Designing a nanobody against a Nocardioides DUF559 protein

The surface this nanobody covers on its target, a DUF559 domain-containing protein from Nocardioides, is mostly one stretch of loop, flanked by charged and aromatic side chains from nearby strands, loops and a helix. The structures and every change in binding described here are computed, not measured.

Target sequence: MPPDPFESVLRHLALDVPGLRLVPQRVVIGTRQTVRPDLVDDDLRIVVEADSFEWHGGRADLRRDARRYNLLVVDGWIVLRFSWEDVMFDPDHVREVLTAAAQMRTHVGRCPSCAA

Starting nanobody: QVQLVESGGGLVQAGGSLRLACIASGRTSSINAMAWFRQAPGKEREFVAAIDWAGDGGYYGESVKGRFTISRDNAKNTVYLQMNRLKPEDTAVYFCAASVAPTVVVDPPGNYEFWGQGTQVTVSS

Backbone model:
Amino acid sequence: MPPDPFESVLRHLALDVPGLRLVPQRVVIGTRQTVRPDLVDDDLRIVVEADSFEWHGGRADLRRDARRYNLLVVDGWIVLRFSWEDVMFDPDHVREVLTAAAQMRTHVGRCPSCAA
Amino acid sequence: QVQLVESGGGLVQAGGSLRLACIASGRTSSINAMAWFRQAPGKEREFVAAIDWAGDGGYYGESVKGRFTISRDNAKNTVYLQMNRLKPEDTAVYFCAASVAPTVVVDPPGNYEFWGQGTQVTVSS
């Protein structure tokens, strides 16, 4: 299937983020459920969701999304959600958030006194 | 610790079928996912299929989807790979892999901590 333009733009923005390698449509097996996030970096354990256009989805959709995201979060994943509007019209914000998430994963365990 | 032993490889003509088995032993209750990977000479290891250890879903690489089926037998601690309509391109060493991690991305080999020694599958034209 051809890639989603929204997802394609997100992947392009991620190319400018050092250390981040987002791969589309990867399957993640968890202890209670299996999910297929839009974009996954397995090394950094970062998931990025393209929150395409549902601000007021039905109650079942909201409940399902919350359960899915919480599963990943409690297992130590960073879960990022971007709207179509931000991806298309505020890419600097998207890039800034992606960069911050990647930096959180590359700075874990640094010893400040060891560097001084 | 988890030990994995593959069996069922061999020589088969194109269009034929084989069934691989992977028997897990040791601390098998900690396994969250099992997978098959394959490696042809001079190529990188390729994801073939994965299965949720507790569930019933199978997940497949694009090159084998529709031809291969992964399954498990709980009583035997065994995962199977049924390979149908085999092609010469399927020739490779097939490795069984297992992960005990709470979340497992299925297709990178680095997500699996335990590996078998591999079984050769050769498909002649």

Numbering is sequential along each chain, with no antibody scheme. At the start, the binder's CDR3 runs along the target loop, hydrogen bonding backbone to backbone with Val27, Ile29 and Thr31, while CDR1 and CDR2 close around the target's Ile29. Each trial mutates the best design so far, the incumbent, and is compared with it.

Trial 1. With N32R and P102K, the binder is predicted to bind more readily. In CDR1, Asn32 only grazes the target's Ile29 and Thr31, whereas arginine rests against Ile29. In CDR3, Pro102 makes a backbone hydrogen bond with the target's Thr31 and leans on Asp75; lysine gives these up and packs against Thr31. Both long side chains offer aliphatic surface to the loop, but the credit cannot be divided between them. Both are carried forward.

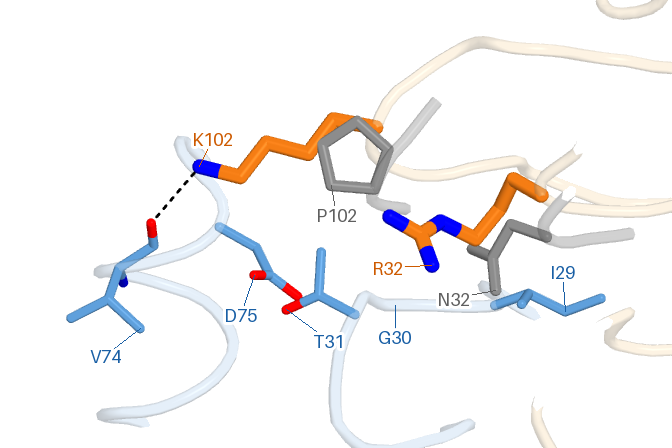
N32R and P102K near target Ile29, Thr31 and Asp75, with old side chains gray, new ones orange and target residues blue. Only one of the repeated predictions is pictured each time, with dashes for its possible hydrogen bonds; a bond that most other predictions lack is treated as absent in the text.

Trial 2. I expect T103E to weaken binding greatly. Thr103 of CDR3 sits against the target's Gly30 and Asp75 and hydrogen bonds to Arg45 and Trp77. With glutamate, the complex cannot be placed reliably. Although it might pair with Arg45, it is probably too long for this niche and brings negative charge beside Asp75. Threonine stays.

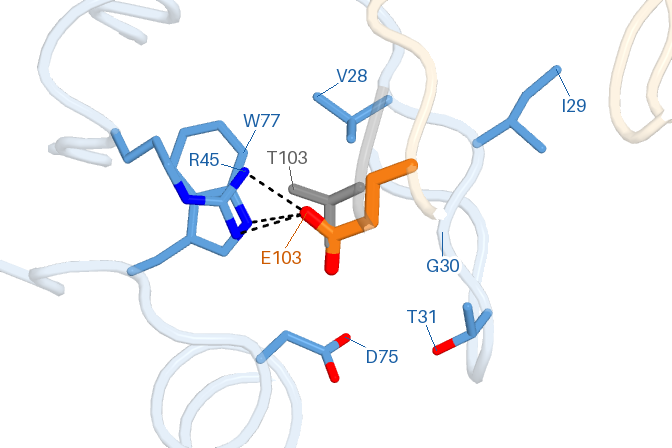
T103E with target Gly30, Arg45, Asp75 and Trp77.

Trial 3. D107L may leave the binder far less potent than the incumbent in predicted binding. Asp107 of CDR3 forms a salt bridge with the target's Arg26. Leucine has a similar shape but no charge, and no convincing complex emerges, which suggests that the ion pair matters. Aspartate is kept.

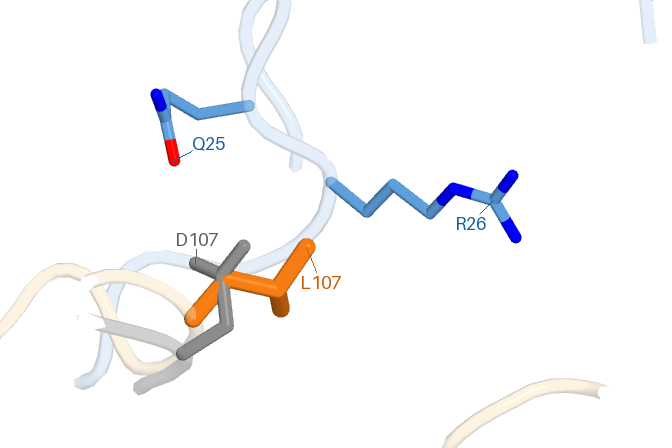
D107L beside target Gln25 and Arg26.

Trial 4. Given D107K and P108D together, the binder is modelled as binding much less readily. Both original CDR3 residues lie against the target's Arg26, and the variant has no dependable binding geometry. Lysine would face a like charge, and moving the acid one position along evidently fails to compensate, though the individual effects are not separable. Neither is kept.

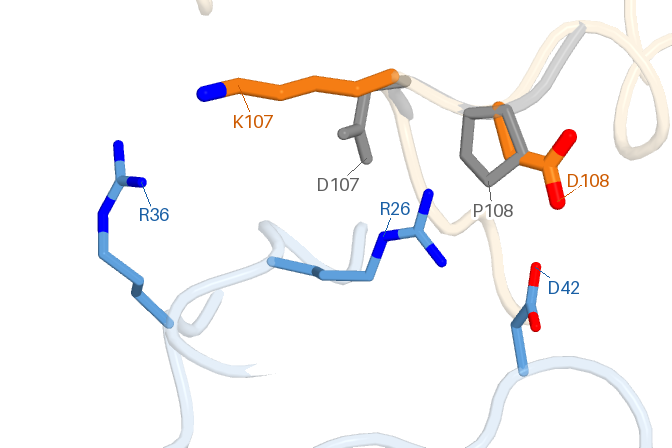
D107K and P108D laid onto the earlier design's pose, with target Arg26, Arg36 and Asp42.

Trial 5. My expectation is that V104E weakens binding sharply. Val104 of CDR3 pairs its backbone with that of the target's Ile29. Glutamate could in principle do the same, yet the docking becomes uncertain. Plausibly a charge is unwelcome beside this nonpolar stretch, or valine's taste for extended backbone helps the pairing. Valine remains.

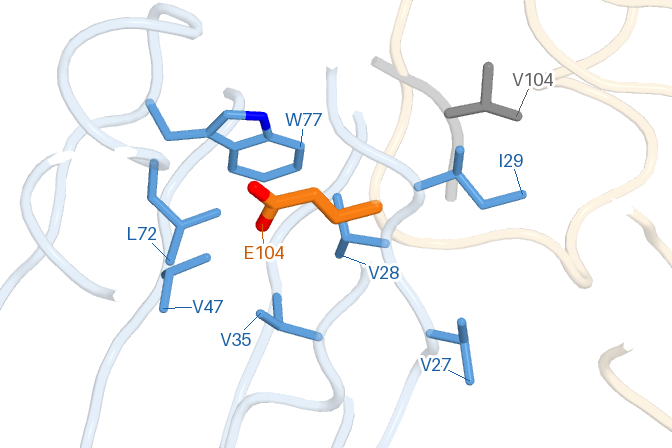
V104E laid onto the earlier design's pose, with target Val28, Ile29, Leu72 and Trp77.

Trial 6. V106Y is predicted to make a far weaker binder than the incumbent. Val106 of CDR3 hydrogen bonds to the backbone of the target's Val27 and nestles against Val27 and Ile29. Tyrosine yields no trustworthy arrangement; I suspect the ring is too bulky to let the backbones meet. It is dropped.

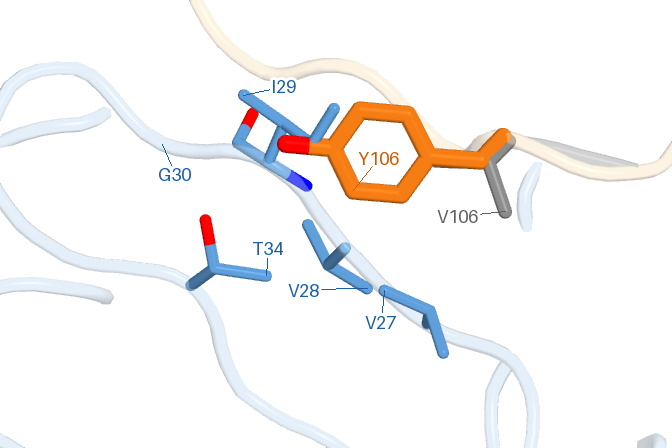
V106Y laid onto the earlier design's pose, with target Val27, Ile29 and Thr34.

Trial 7. Carrying Y59E, the binder is expected to bind less readily. Tyr59 of CDR2 covers the target's Val27, Ile29 and Thr34 and hydrogen bonds to Thr34. With glutamate the binding mode is unresolved. A carboxylate can accept a hydrogen bond, but is presumably a poor replacement for a ring over these nonpolar surfaces. Tyrosine stays.

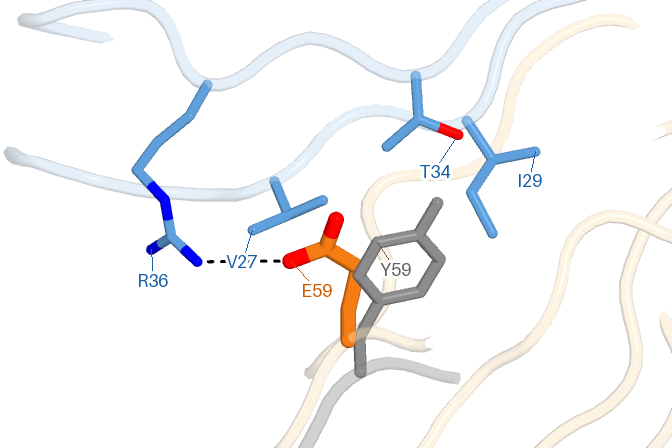
Y59E with target Val27, Ile29, Thr34 and Arg36.

Trial 8. I predict that R32L weakens binding substantially. The binder's Arg32 rests on the target's Ile29, for which leucine looks a natural partner, but the complex is no longer well defined. The contacts do not explain this. Since asparagine also supports a bound pose, this CDR1 position may prefer a polar end. Arginine is retained.

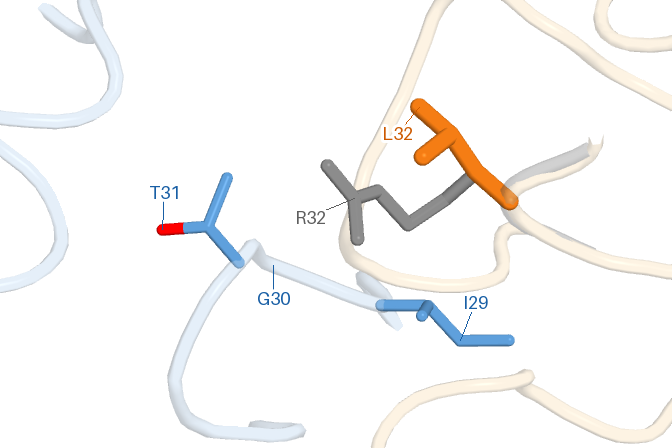
R32L laid onto the earlier design's pose, with target Ile29, Gly30 and Thr31.

Trial 9. P108F may make the binder less potent, as computed against the incumbent. Pro108 of CDR3 touches the target's Arg26. Phenylalanine could conceivably stack on that arginine, but no settled pose results, perhaps because there is too little room. It is not adopted.

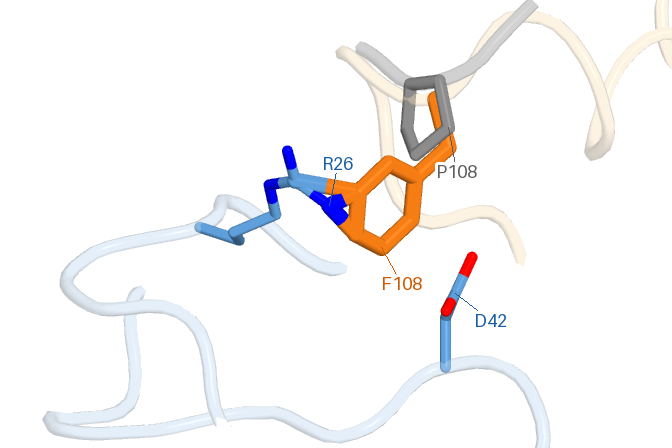
P108F near target Arg26 and Asp42.

Trial 10. With D52P, the binder now binds more readily in the prediction. Both aspartate and proline at this CDR2 position pack against the target's Ile29. Elsewhere, the binder's Thr103 gains a backbone hydrogen bond to the target's Arg45, while Tyr59 loses its bond to the target's Thr34. Removing a charge beside Ile29 and stiffening CDR2 could both help. This becomes the incumbent.

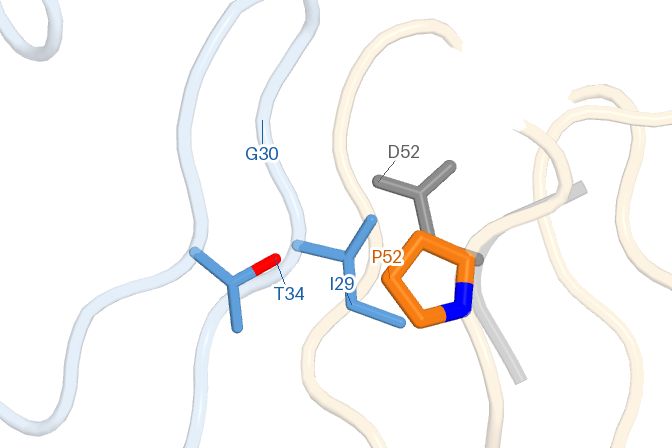
D52P with target Ile29, Gly30 and Thr34.

Trial 11. My prediction is that G55R strengthens binding. Gly55 of CDR2 has no consistent contact with the target. Arginine reaches across to hydrogen bond with the target's backbone at Gly30, Thr31 and Gln33, as well as with Thr34, and lies along the target's Arg32 and Gln33. A guanidinium group is well suited to exposed loop carbonyls, which likely accounts for the gain. It is carried forward.

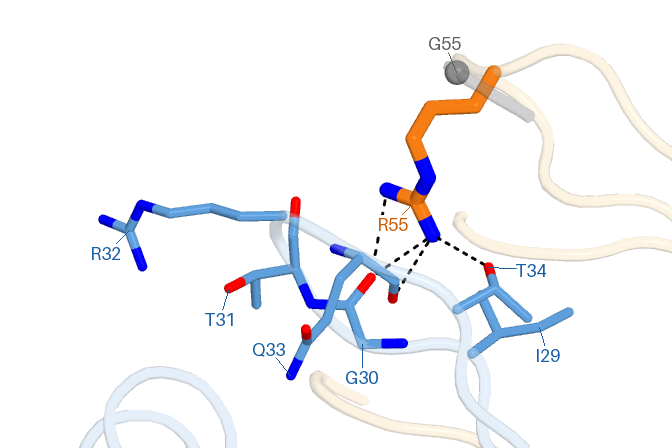
G55R with the target loop from Ile29 to Thr34.

Trial 12. P52V is modelled as leaving the binder far less potent than the incumbent. Pro52 sits on the target's Ile29, and with valine the partners cannot be positioned with confidence. Since even aspartate holds that contact, hydrophobicity alone is an unlikely explanation for proline's advantage; CDR2 may need its backbone shape, or tolerate valine's branching poorly. Proline stays.

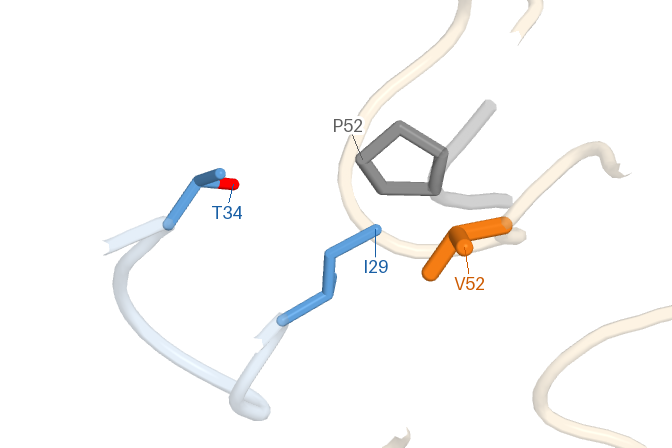
P52V beside target Ile29 and Thr34.

Trial 13. Bearing V104F, the binder is computed to bind far less readily. Phenylalanine keeps valine's backbone bond with the target's Ile29 and adds packing there, but its neighbours shift. Thr103 gains a bond to the Ile29 backbone while losing the target's Gly30 and Arg45, and Val105 leaves the target's Trp77. The ring seems to cost more nearby than it gains locally, so valine is kept.

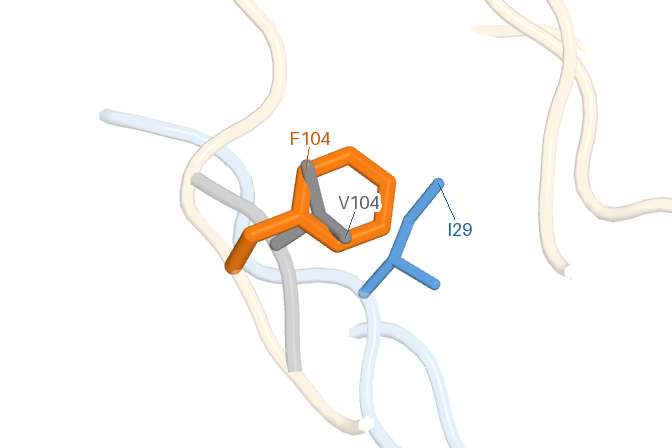
V104F next to target Ile29.

Trial 14. I expect P108S to strengthen binding. Proline's contact with the target's Arg26 gives way to a hydrogen bond from serine to the target's Asp42. A small donor apparently suits this charged edge better than either proline or phenylalanine. Serine joins the incumbent.

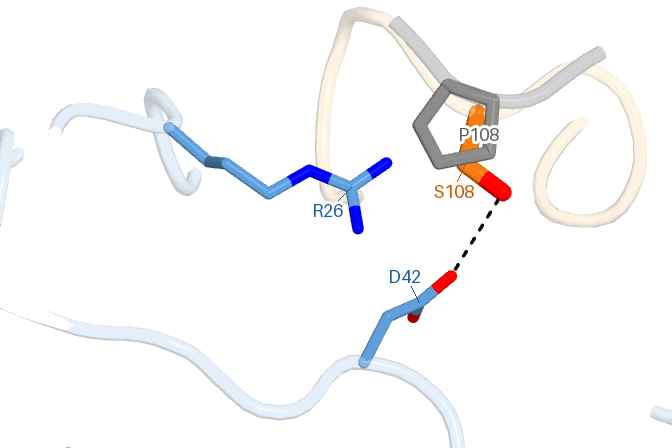
P108S with target Arg26 and Asp42.

Trial 15. V105M may lower the binder's predicted potency relative to the incumbent. Val105 of CDR3 fits among the target's Arg26, Asp42 and Trp77. Methionine keeps Arg26 and Asp42 but trades Trp77 for Val28. It also ends a close approach of like charges between framework Lys65 and the target's Arg36, yet that relief apparently does not offset the poorer fit. Valine remains.

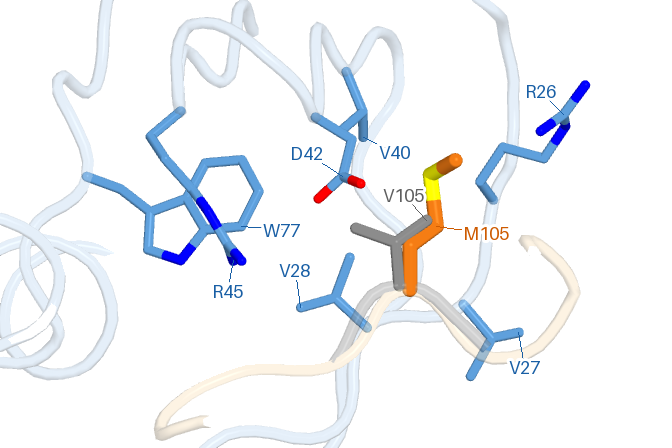
V105M with target Arg26, Val28, Asp42 and Trp77.

The best design overall comes from trial 14 and carries N32R, D52P, G55R, P102K and P108S. It has a confidently modelled interface and is predicted to bind far better than the start.

Final nanobody: QVQLVESGGGLVQAGGSLRLACIASGRTSSIRAMAWFRQAPGKEREFVAAIPWARDGGYYGESVKGRFTISRDNAKNTVYLQMNRLKPEDTAVYFCAASVAKTVVVDSPGNYEFWGQGTQVTVSS

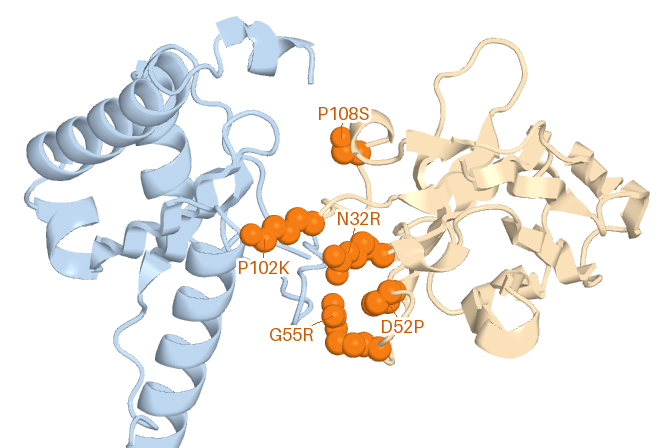
The final complex, with the target pale blue, the binder pale orange and side chains that differ from the start as orange spheres.

For this target, the predictions favor a compact CDR3 core. Thr103 supplies a short polar group for the target's Arg45 and Trp77. Val104 and Val106 pair with the target loop's backbone, and Val105 fits against Trp77. Asp107 provides the acid for the target's Arg26, and Ser108, alongside Asn111, offers a small hydrogen-bond donor to its Asp42.

In CDR2 they favor proline at 52 against the target's Ile29, arginine at 55 reaching the loop backbone, and an aromatic ring at 59 over Val27 and Thr34. The binder's Arg32 and Lys102 are supported as a pair, although only the lysine is a clear contact in the final model, touching the target's Val74, Asp75 and Thr31. The changes to avoid are larger side chains at binder positions 103 to 106, a bulky ring at 108, glutamate at 59, 103 or 104, loss of the acid at 107, and leucine at 32 or valine at 52, however inviting the target's Ile29 makes them look.